Target, a YlbF family regulator from Campylobacterales: MNTVEMAYECACFKKSEYEAKKAFDNQQDAYNYANVLAELMNEEFCSTHQFVSQKTEDDNFIIGVFDNPNAGSCGTGSSDSSCDSGSCGC

Starting antibody Fv: VH: EVQLVQSGAEVKKPGESLKISCKGSGYDFLSYWIGWVRQMPGKGLEWMGIIDPFSGFTRYSPSFQGQVTISADKSITTAYLQWSSLKASDTAMYYCARFDLLLKPPNYDLWGQGTLVTVSS VL: DIVMTQTPLSSPVTLGQPASISCRSSQSLLFENGRTYLSWLQQRPGQPPRLLIYEVSNRASGVPDRFSGSGAGTDFTLKISRVEAEDVGVYYCMQDLQMPFTFGGGTKVEIK

In silico complex, binder last:
């Protein structure tokens, strides 16, 4: 059994229906899920954060959360379509 | 013993290619990222980029994007830094260092010994 | 990119006296999870860098307690309470809050 776990639950993640920790029967399924979820969050959430996966020593996966250096448009008080969620905390 | 061991010093001419290595041993190499850091003679540290050797995921500093290639061979627990055409301005010490998203060991807690690259005509 | 600014550039110190190094970031290094992504590295002459302090104030394994880190937000300080001969070298602050990760310009500690 292998798991995928969020290193941190940002605002966009908390609003989503995604699970903060999810178990799989094998490592390959966990890896595929972690990679797909990270890519989906990078594409579908606001651009404030960047999500990446990493394998742990327990052969599980963590999805790390970084500030995205290209997210400066939200910090100007603009409410354009790239920041239309109202919160750029994810 | 937990260590990162880098390939030996290189003396090259402008326009030549080069691939230097960073081999991890004594720990689960595939569970950590490897970052590359440049130090030009008498200068400070510059982050070049990072690789997850398990997935091949890479990110480059904008200053180094398109200048170098970072890769890994997980079967031999080795990360690489590679130039297709060296310039004299590539003369520097290059370090690899370990990075962990979980921060279970703190980031950059393990460094290679460095690889000196000298590019001169 | 987050710019990291260190002062002073050079810190000549008498053996046994304190040293203090300042690091300032162009934006807060505090992340939403309550952690602050600021580390200090030591580079002795002819050696690779070594992790000294992580998350502002935590000493890495094997680092003597004469080294301490403090600060918050954008202002951080590394202190050496009593400088020893082995402390000679260059000290760097570093942020790993966002890519590209960035270093301060370094502070050379030397014995006068």
């Amino acid at each position: 059994m292998n798991t995928v776990e969020m290193a941190y639950e940002c605002a966009c993640f908390k609003k989503s229906e995604y699970e903060a920790k999810k178990a799989f029967d094998n490592q390959q399924d966990a890896y595929n899920y972690a990679n797909v979820l990270a890519e989906l969050m990078n594409e579908e959430f606001c651009s404030t954060h960047q999500f990446v996966s990493q394998k742990t020593e327990d052969d599980n996966f963590i999805i790390g959360v970084f500030d995205n250096p290209n997210a400066g448009s939200c910090g100007t008080g603009s409410s354009d379509s790239s920041c239309d969620s109202g919160s750029c905390g994810c | 013993e937990v260590q990162l061991v880098q390939s030996g010093a290189e003396v090259k001419k402008p326009g030549e290619s080069l691939k230097i290595s960073c081999k991890g041993s004594g720990y689960d190499f595939l569970s950590y990222w490897i970052g590359w850091v440049r130090q030009m003679p008498g200068k400070g540290l510059e982050w070049m980029g990072i690789i997850d050797p398990f997935s091949g995921f890479t990110r480059y500093s904008p200053s180094f994007q398109g200048q170098v290639t970072i890769s890994a061979d997980k079967s031999i627990t080795t990360a690489y830094l590679q130039w297709s055409s060296l310039k004299a301005s590539d003369t520097a010490m290059y370090y690899c260092a370990r990075f962990d998203l979980l921060l279970k060991p703190p980031n950059y807690d393990l460094w290679g010994q460095g690889t000196l690259v000298t590019v001169s005509s | 990119d987050i710019v990291m600014t260190q002062t002073p550039l050079s810190s000549p110190v008498t053996l046994g006296q304190p040293a203090s190094i300042s690091c300032r970031s162009s934006q807060s290094l505090l992340f939403e999870n309550g952690r602050t992504y600021l580390s200090w590295l030591q580079q002795r002459p002819g050696q690779p860098p070594r992790l000294l302090i992580y998350e502002v104030s935590n000493r890495a394994s094997g680092v003597p307690d004469r080294f301490s880190g403090s600060g918050a937000g954008t202002d951080f300080t590394l202190k050496i309470s009593r400088v020893e001969a082995e402390d000679v070298g260059v000290y760097y602050c570093m942020q790993d809050l966002q890519m590209p990760f960035t270093f301060g310009g370094g502070t050379k500690v030397e014995i006068k």

The site centered on the target's strands, from His49 to Asp67. Antibody residues carry H: or L: for the heavy or light chain, numbered sequentially along each, while target residues have no prefix. CDR-H1 met the polar stretch from Gln54 to Glu57, CDR-H2 reached the helical Tyr31, and hydrophobic side chains from both chains gathered around Phe66. The light chain also covered Tyr8, His49 and Asp67. All structures and outcomes here were computed, and none was tested experimentally.

Step 1 combined H:S31T with L:Q98M and came out behind in the prediction. H:Ser31 had hydrogen bonded along Gln54 to Glu57, and L:Gln98 had rested against Asp67 and Pro69. Threonine's extra methyl may have crowded that polar network, but the variant could not be placed reliably on the target.

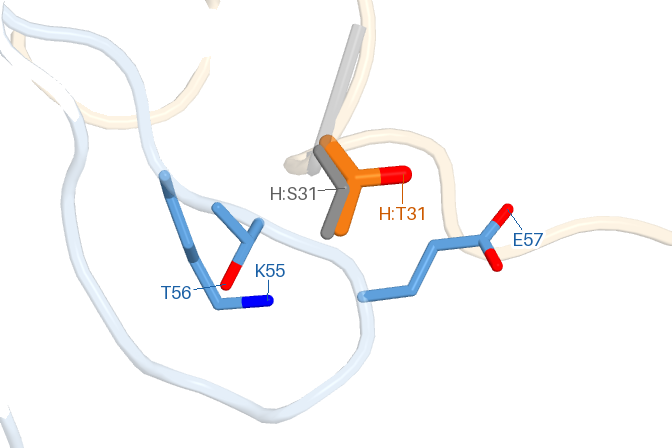
H:S31T beside Lys55, Thr56 and Glu57, with the old side chain gray, the new one orange and target residues blue. Here and below, any dashes link polar atoms that lie close in one sampled model; a bond that most other predictions lack is treated as absent in the text.

In step 2, H:D28K and L:E32I made predicted affinity much lower. H:Asp28 had formed a salt bridge with Lys55, while L:Glu32 had touched Tyr8 and hydrogen bonded to His49. No dependable complex emerged, but lysine would face a like charge, and an isoleucine side chain cannot hydrogen bond.

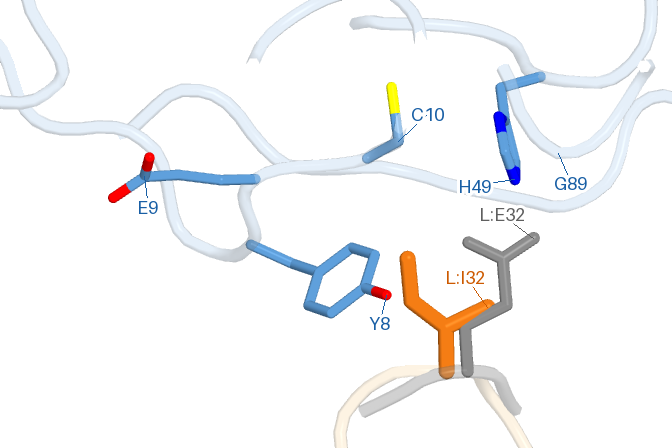
L:E32I near Tyr8 and His49, with the variant overlaid on the earlier design's pose.

Step 3, H:S31H with H:Y32V, gave a far poorer predicted binder. Both CDR-H1 residues had hydrogen bonded to Glu57 and lain against it. The new geometry was uncertain, although histidine plausibly overfilled serine's space and valine lacked tyrosine's reach and hydroxyl.

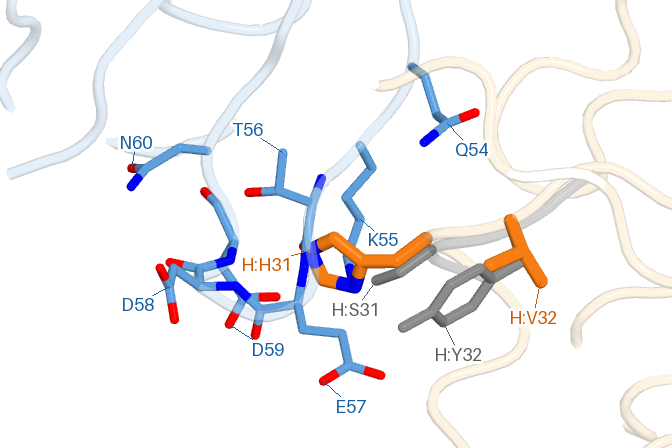
H:S31H and H:Y32V along Gln54 to Asn60, overlaid on the earlier design's pose.

The edits of step 4, H:W33L and H:S55W, were together predicted to be deleterious. H:Trp33 had spanned Val52, Gln54 and Phe66, and the small H:Ser55 had sat against Tyr31. Leucine may have covered too little or tryptophan demanded too much room; there was no trustworthy structure to decide.

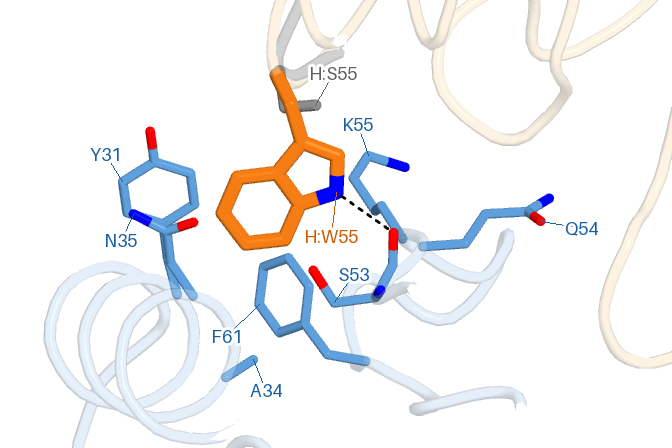
H:S55W with Tyr31, Asn35, Lys55 and Phe61.

With H:F54V and H:F99V, the step 5 variant was expected to be a weaker binder. H:Phe54 had contacted Tyr31, Lys55 and Phe61, and H:Phe99 had met Phe66. Valine is hydrophobic but perhaps too short for these surfaces, though its contacts remained unresolved.

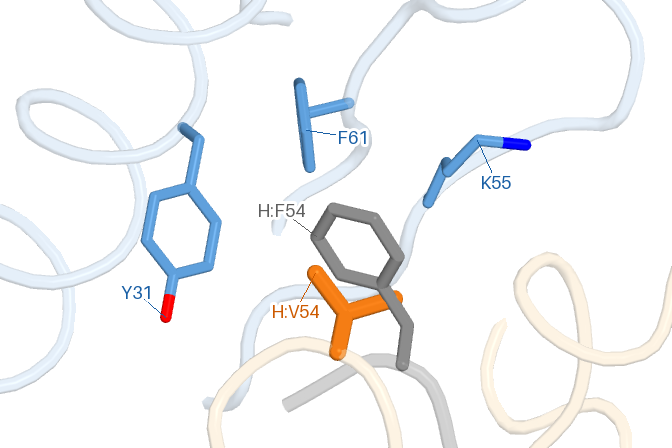
H:F54V among Tyr31, Lys55 and Phe61.

Step 6 paired H:F99Y with H:L102T, and predicted affinity was lower. In CDR-H3, H:Phe99 had lain against Phe66, and H:Leu102 against Thr56 and Ile62. Each edit brought a hydroxyl toward a largely nonpolar contact, which can be costly, but the binding mode was unclear and neither could be singled out.

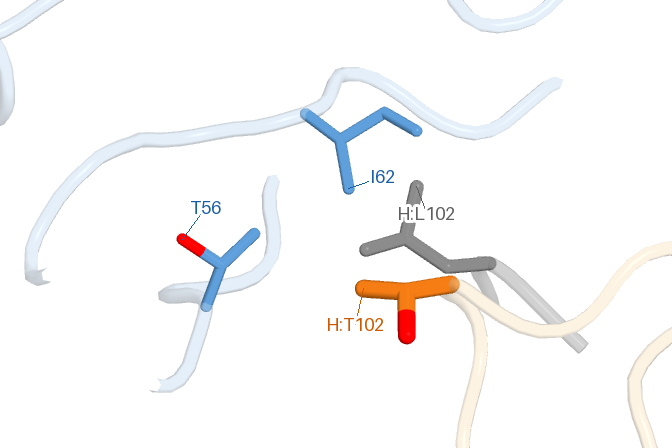
H:L102T next to Thr56 and Ile62.

Step 7 introduced H:D28Q and L:Q27Y and came out far behind in the prediction. L:Gln27 had made no lasting contact, whereas H:Asp28 had paired with Lys55. Again the complex was not reliably modelled. Both variants lacking this negative charge fared very poorly, suggesting that the salt bridge mattered, although each carried a second edit.

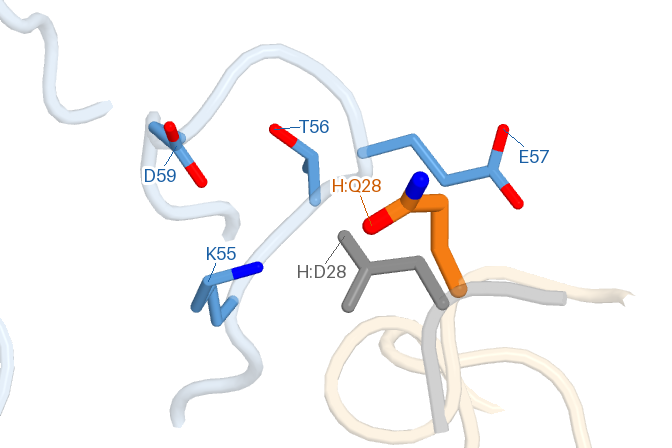
H:D28Q near Lys55, Glu57 and Asp59, superimposed on the earlier design's pose.

Step 8 applied H:F54L and H:P106R to the still unchanged starting design and produced a better predicted binder. H:Leu54 kept Tyr31 and Lys55 but let go of Phe61. Where proline had had no steady partner, H:Arg106 hydrogen bonded to the Val65 backbone and lay against Phe66, while H:Phe99 lost its Phe66 contact. Arginine offers a long nonpolar stem and a tip that donates hydrogen bonds, and these new contacts may have outweighed the losses. This became the best design so far.

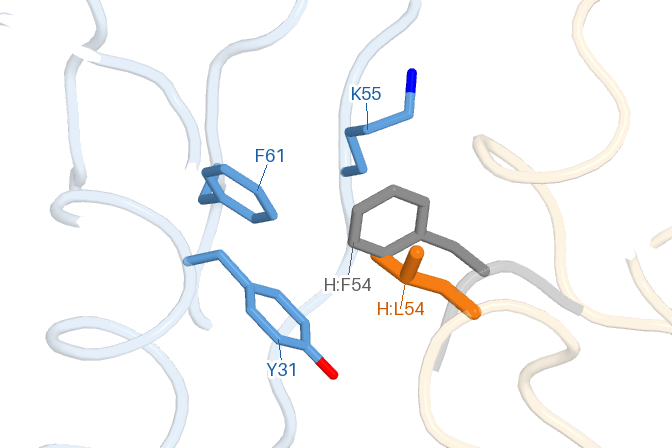
H:F54L with Tyr31, Lys55 and Phe61.

Step 9 added H:L101V and L:L97H, a pair predicted to be neutral. H:Val101 preserved leucine's contacts with Gln54 and Phe66, including a hydrogen bond to Gln54 from its own backbone, which needs no particular side chain. L:His97 stayed against Asp67 and added a hydrogen bond to it, and other residues gained some packing. The extra contacts brought no evident benefit, and neither edit was kept.

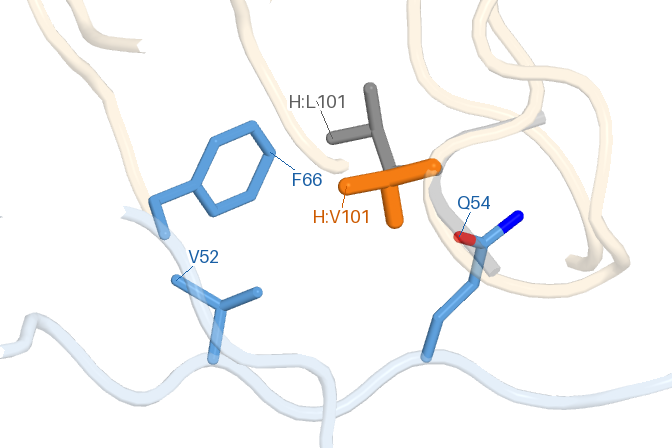
H:L101V beside Val52, Gln54 and Phe66.

In step 10, H:R59Y with L:F31D lowered predicted affinity. L:Phe31 in CDR-L1 had bridged Tyr8, His49, Val65 and Asp67, whereas aspartate held none of them. Losing the ring and placing a negative charge near Asp67 were both plausible costs. H:Tyr59 exchanged arginine's faint contact with Gln50 for an equally faint one with Pro69.

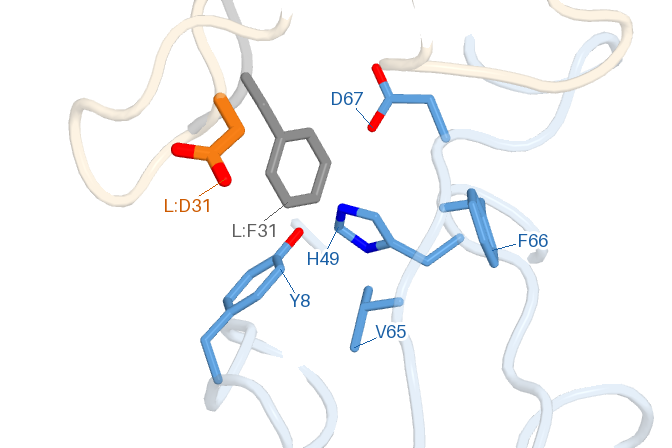
L:F31D among Tyr8, His49, Val65 and Asp67.

Step 11, H:L102Y plus L:F31R, was expected to give a much weaker binder. H:Leu102 had leaned on Ile62, and L:Phe31 had covered the patch around Tyr8. No credible arrangement was found for the variant. Tyrosine may have been too bulky, and flexible, charged arginine a poor substitute for a flat ring.

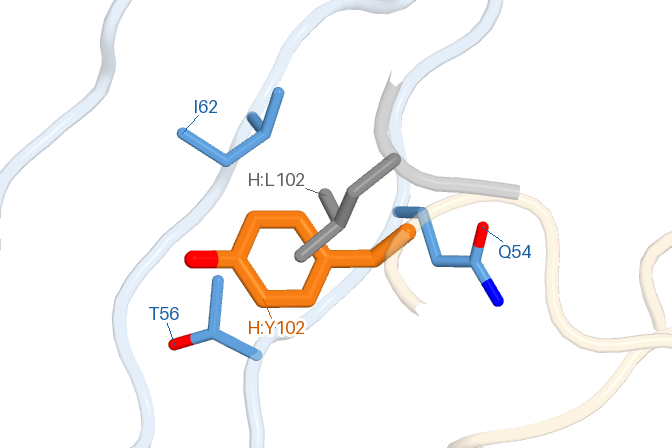
H:L102Y near Gln54, Thr56 and Ile62.

With H:L30D and L:L97I, step 12 came out ahead in the prediction. L:Ile97 still rested on Asp67, and their backbones now shared a hydrogen bond, perhaps because the branched side chain favored a suitable CDR-L3 conformation. H:Asp30 only grazed Lys55, as leucine had, though its charge might have attracted the lysine from a distance. Both edits were carried forward.

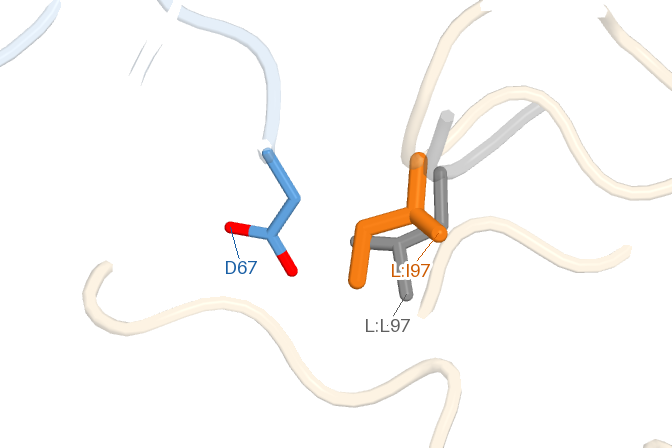
L:L97I alongside Asp67.

Step 13 combined H:R59Y with L:F31Y, and predicted affinity was far lower than for the best design so far. L:Tyr31 retained all of phenylalanine's partners, and H:Tyr59 brushed Gln50 and Pro69 where arginine had brushed Gln50. These contacts did not explain the drop. Since H:R59Y also appeared in step 10, neither result could be assigned to the light chain edit alone.

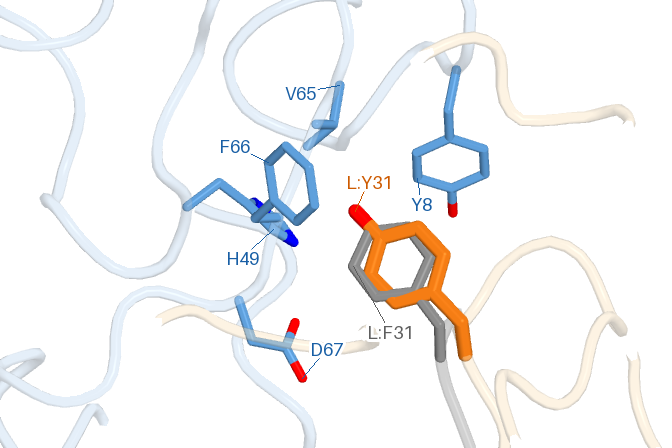
L:F31Y with Tyr8, His49, Val65 and Asp67.

In step 14, H:D52N and L:M99F were jointly predicted to be beneficial. H:Asp52 had scarcely reached Ser53, but asparagine hydrogen bonded to its backbone. Unlike a carboxylate, an amide can donate as well as accept, which may have suited this strand. L:Phe99 maintained methionine's contact with Phe66, now between two aromatic residues, and H:Trp33 gained a hydrogen bond to Gln54. Both edits were retained.

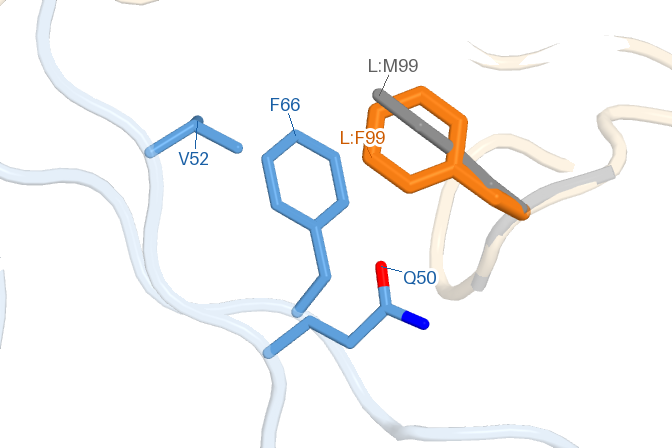
L:M99F near Gln50, Val52 and Phe66.

Step 15 made H:L102T and H:P105S, yielding a better predicted binder, and both were kept. H:Thr102 held Ile62 but gave up leucine's contact with Thr56, and H:Ser105, like proline, had no persistent partner. Elsewhere, H:Leu103 reached Ala7, L:Glu32 hydrogen bonded to Tyr8, and L:Phe99 met Val52 as H:Phe57 left it. Removing proline may have let CDR-H3 settle differently. H:L102T had belonged to a losing pair in step 6, a reminder that a pair's outcome need not apply to each member.

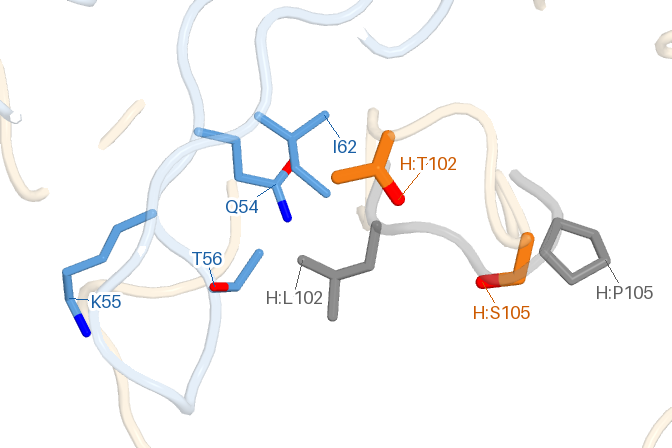
H:L102T and H:P105S with Gln54, Lys55, Thr56 and Ile62.

The best design overall carried H:L30D, H:D52N, H:F54L, H:L102T, H:P105S, H:P106R, L:L97I and L:M99F. It came out far ahead of the start in the prediction, with a confidently modelled interface.

Final design: VH: EVQLVQSGAEVKKPGESLKISCKGSGYDFDSYWIGWVRQMPGKGLEWMGIINPLSGFTRYSPSFQGQVTISADKSITTAYLQWSSLKASDTAMYYCARFDLTLKSRNYDLWGQGTLVTVSS VL: DIVMTQTPLSSPVTLGQPASISCRSSQSLLFENGRTYLSWLQQRPGQPPRLLIYEVSNRASGVPDRFSGSGAGTDFTLKISRVEAEDVGVYYCMQDIQFPFTFGGGTKVEIK

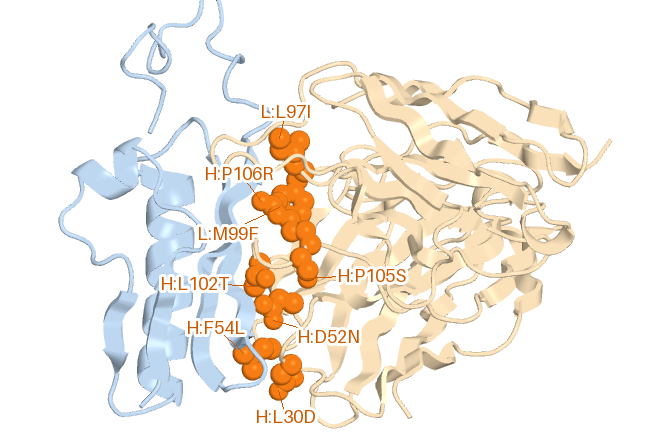
The final complex, with the target pale blue, the binder pale orange and side chains that differ from the start as orange spheres.

Because edits always came in pairs, the preferences of single positions remained inferences. Along Gln54 to Glu57, the predictions favored polar complementarity: acidic H:Asp28 opposite Lys55, small H:Ser31, and hydrogen bonds from H:Tyr32 and H:Asp100. Over Val52 and Phe66 they favored hydrophobic cover from H:Trp33, H:Leu101 and L:Phe99, with valine apparently tolerated in place of that leucine. Around Tyr8 and His49, they favored the plain ring of L:Phe31 beside the polar L:Glu32.

They also favored designs that hydrogen bonded to the target's backbone, through H:Asn52, H:Arg106, the main chain of L:Ile97, and H:Arg59, which in the final model bonded to both the Phe51 backbone and Gln50. Moderate side chains sufficed at H:Leu54 and H:Thr102. The changes to avoid, as far as the predictions went, were removing the acid facing Lys55, enlarging H:Ser31 or H:Ser55, shrinking H:Tyr32 or H:Trp33, replacing H:Arg59 with tyrosine, and putting a charge in place of L:Phe31.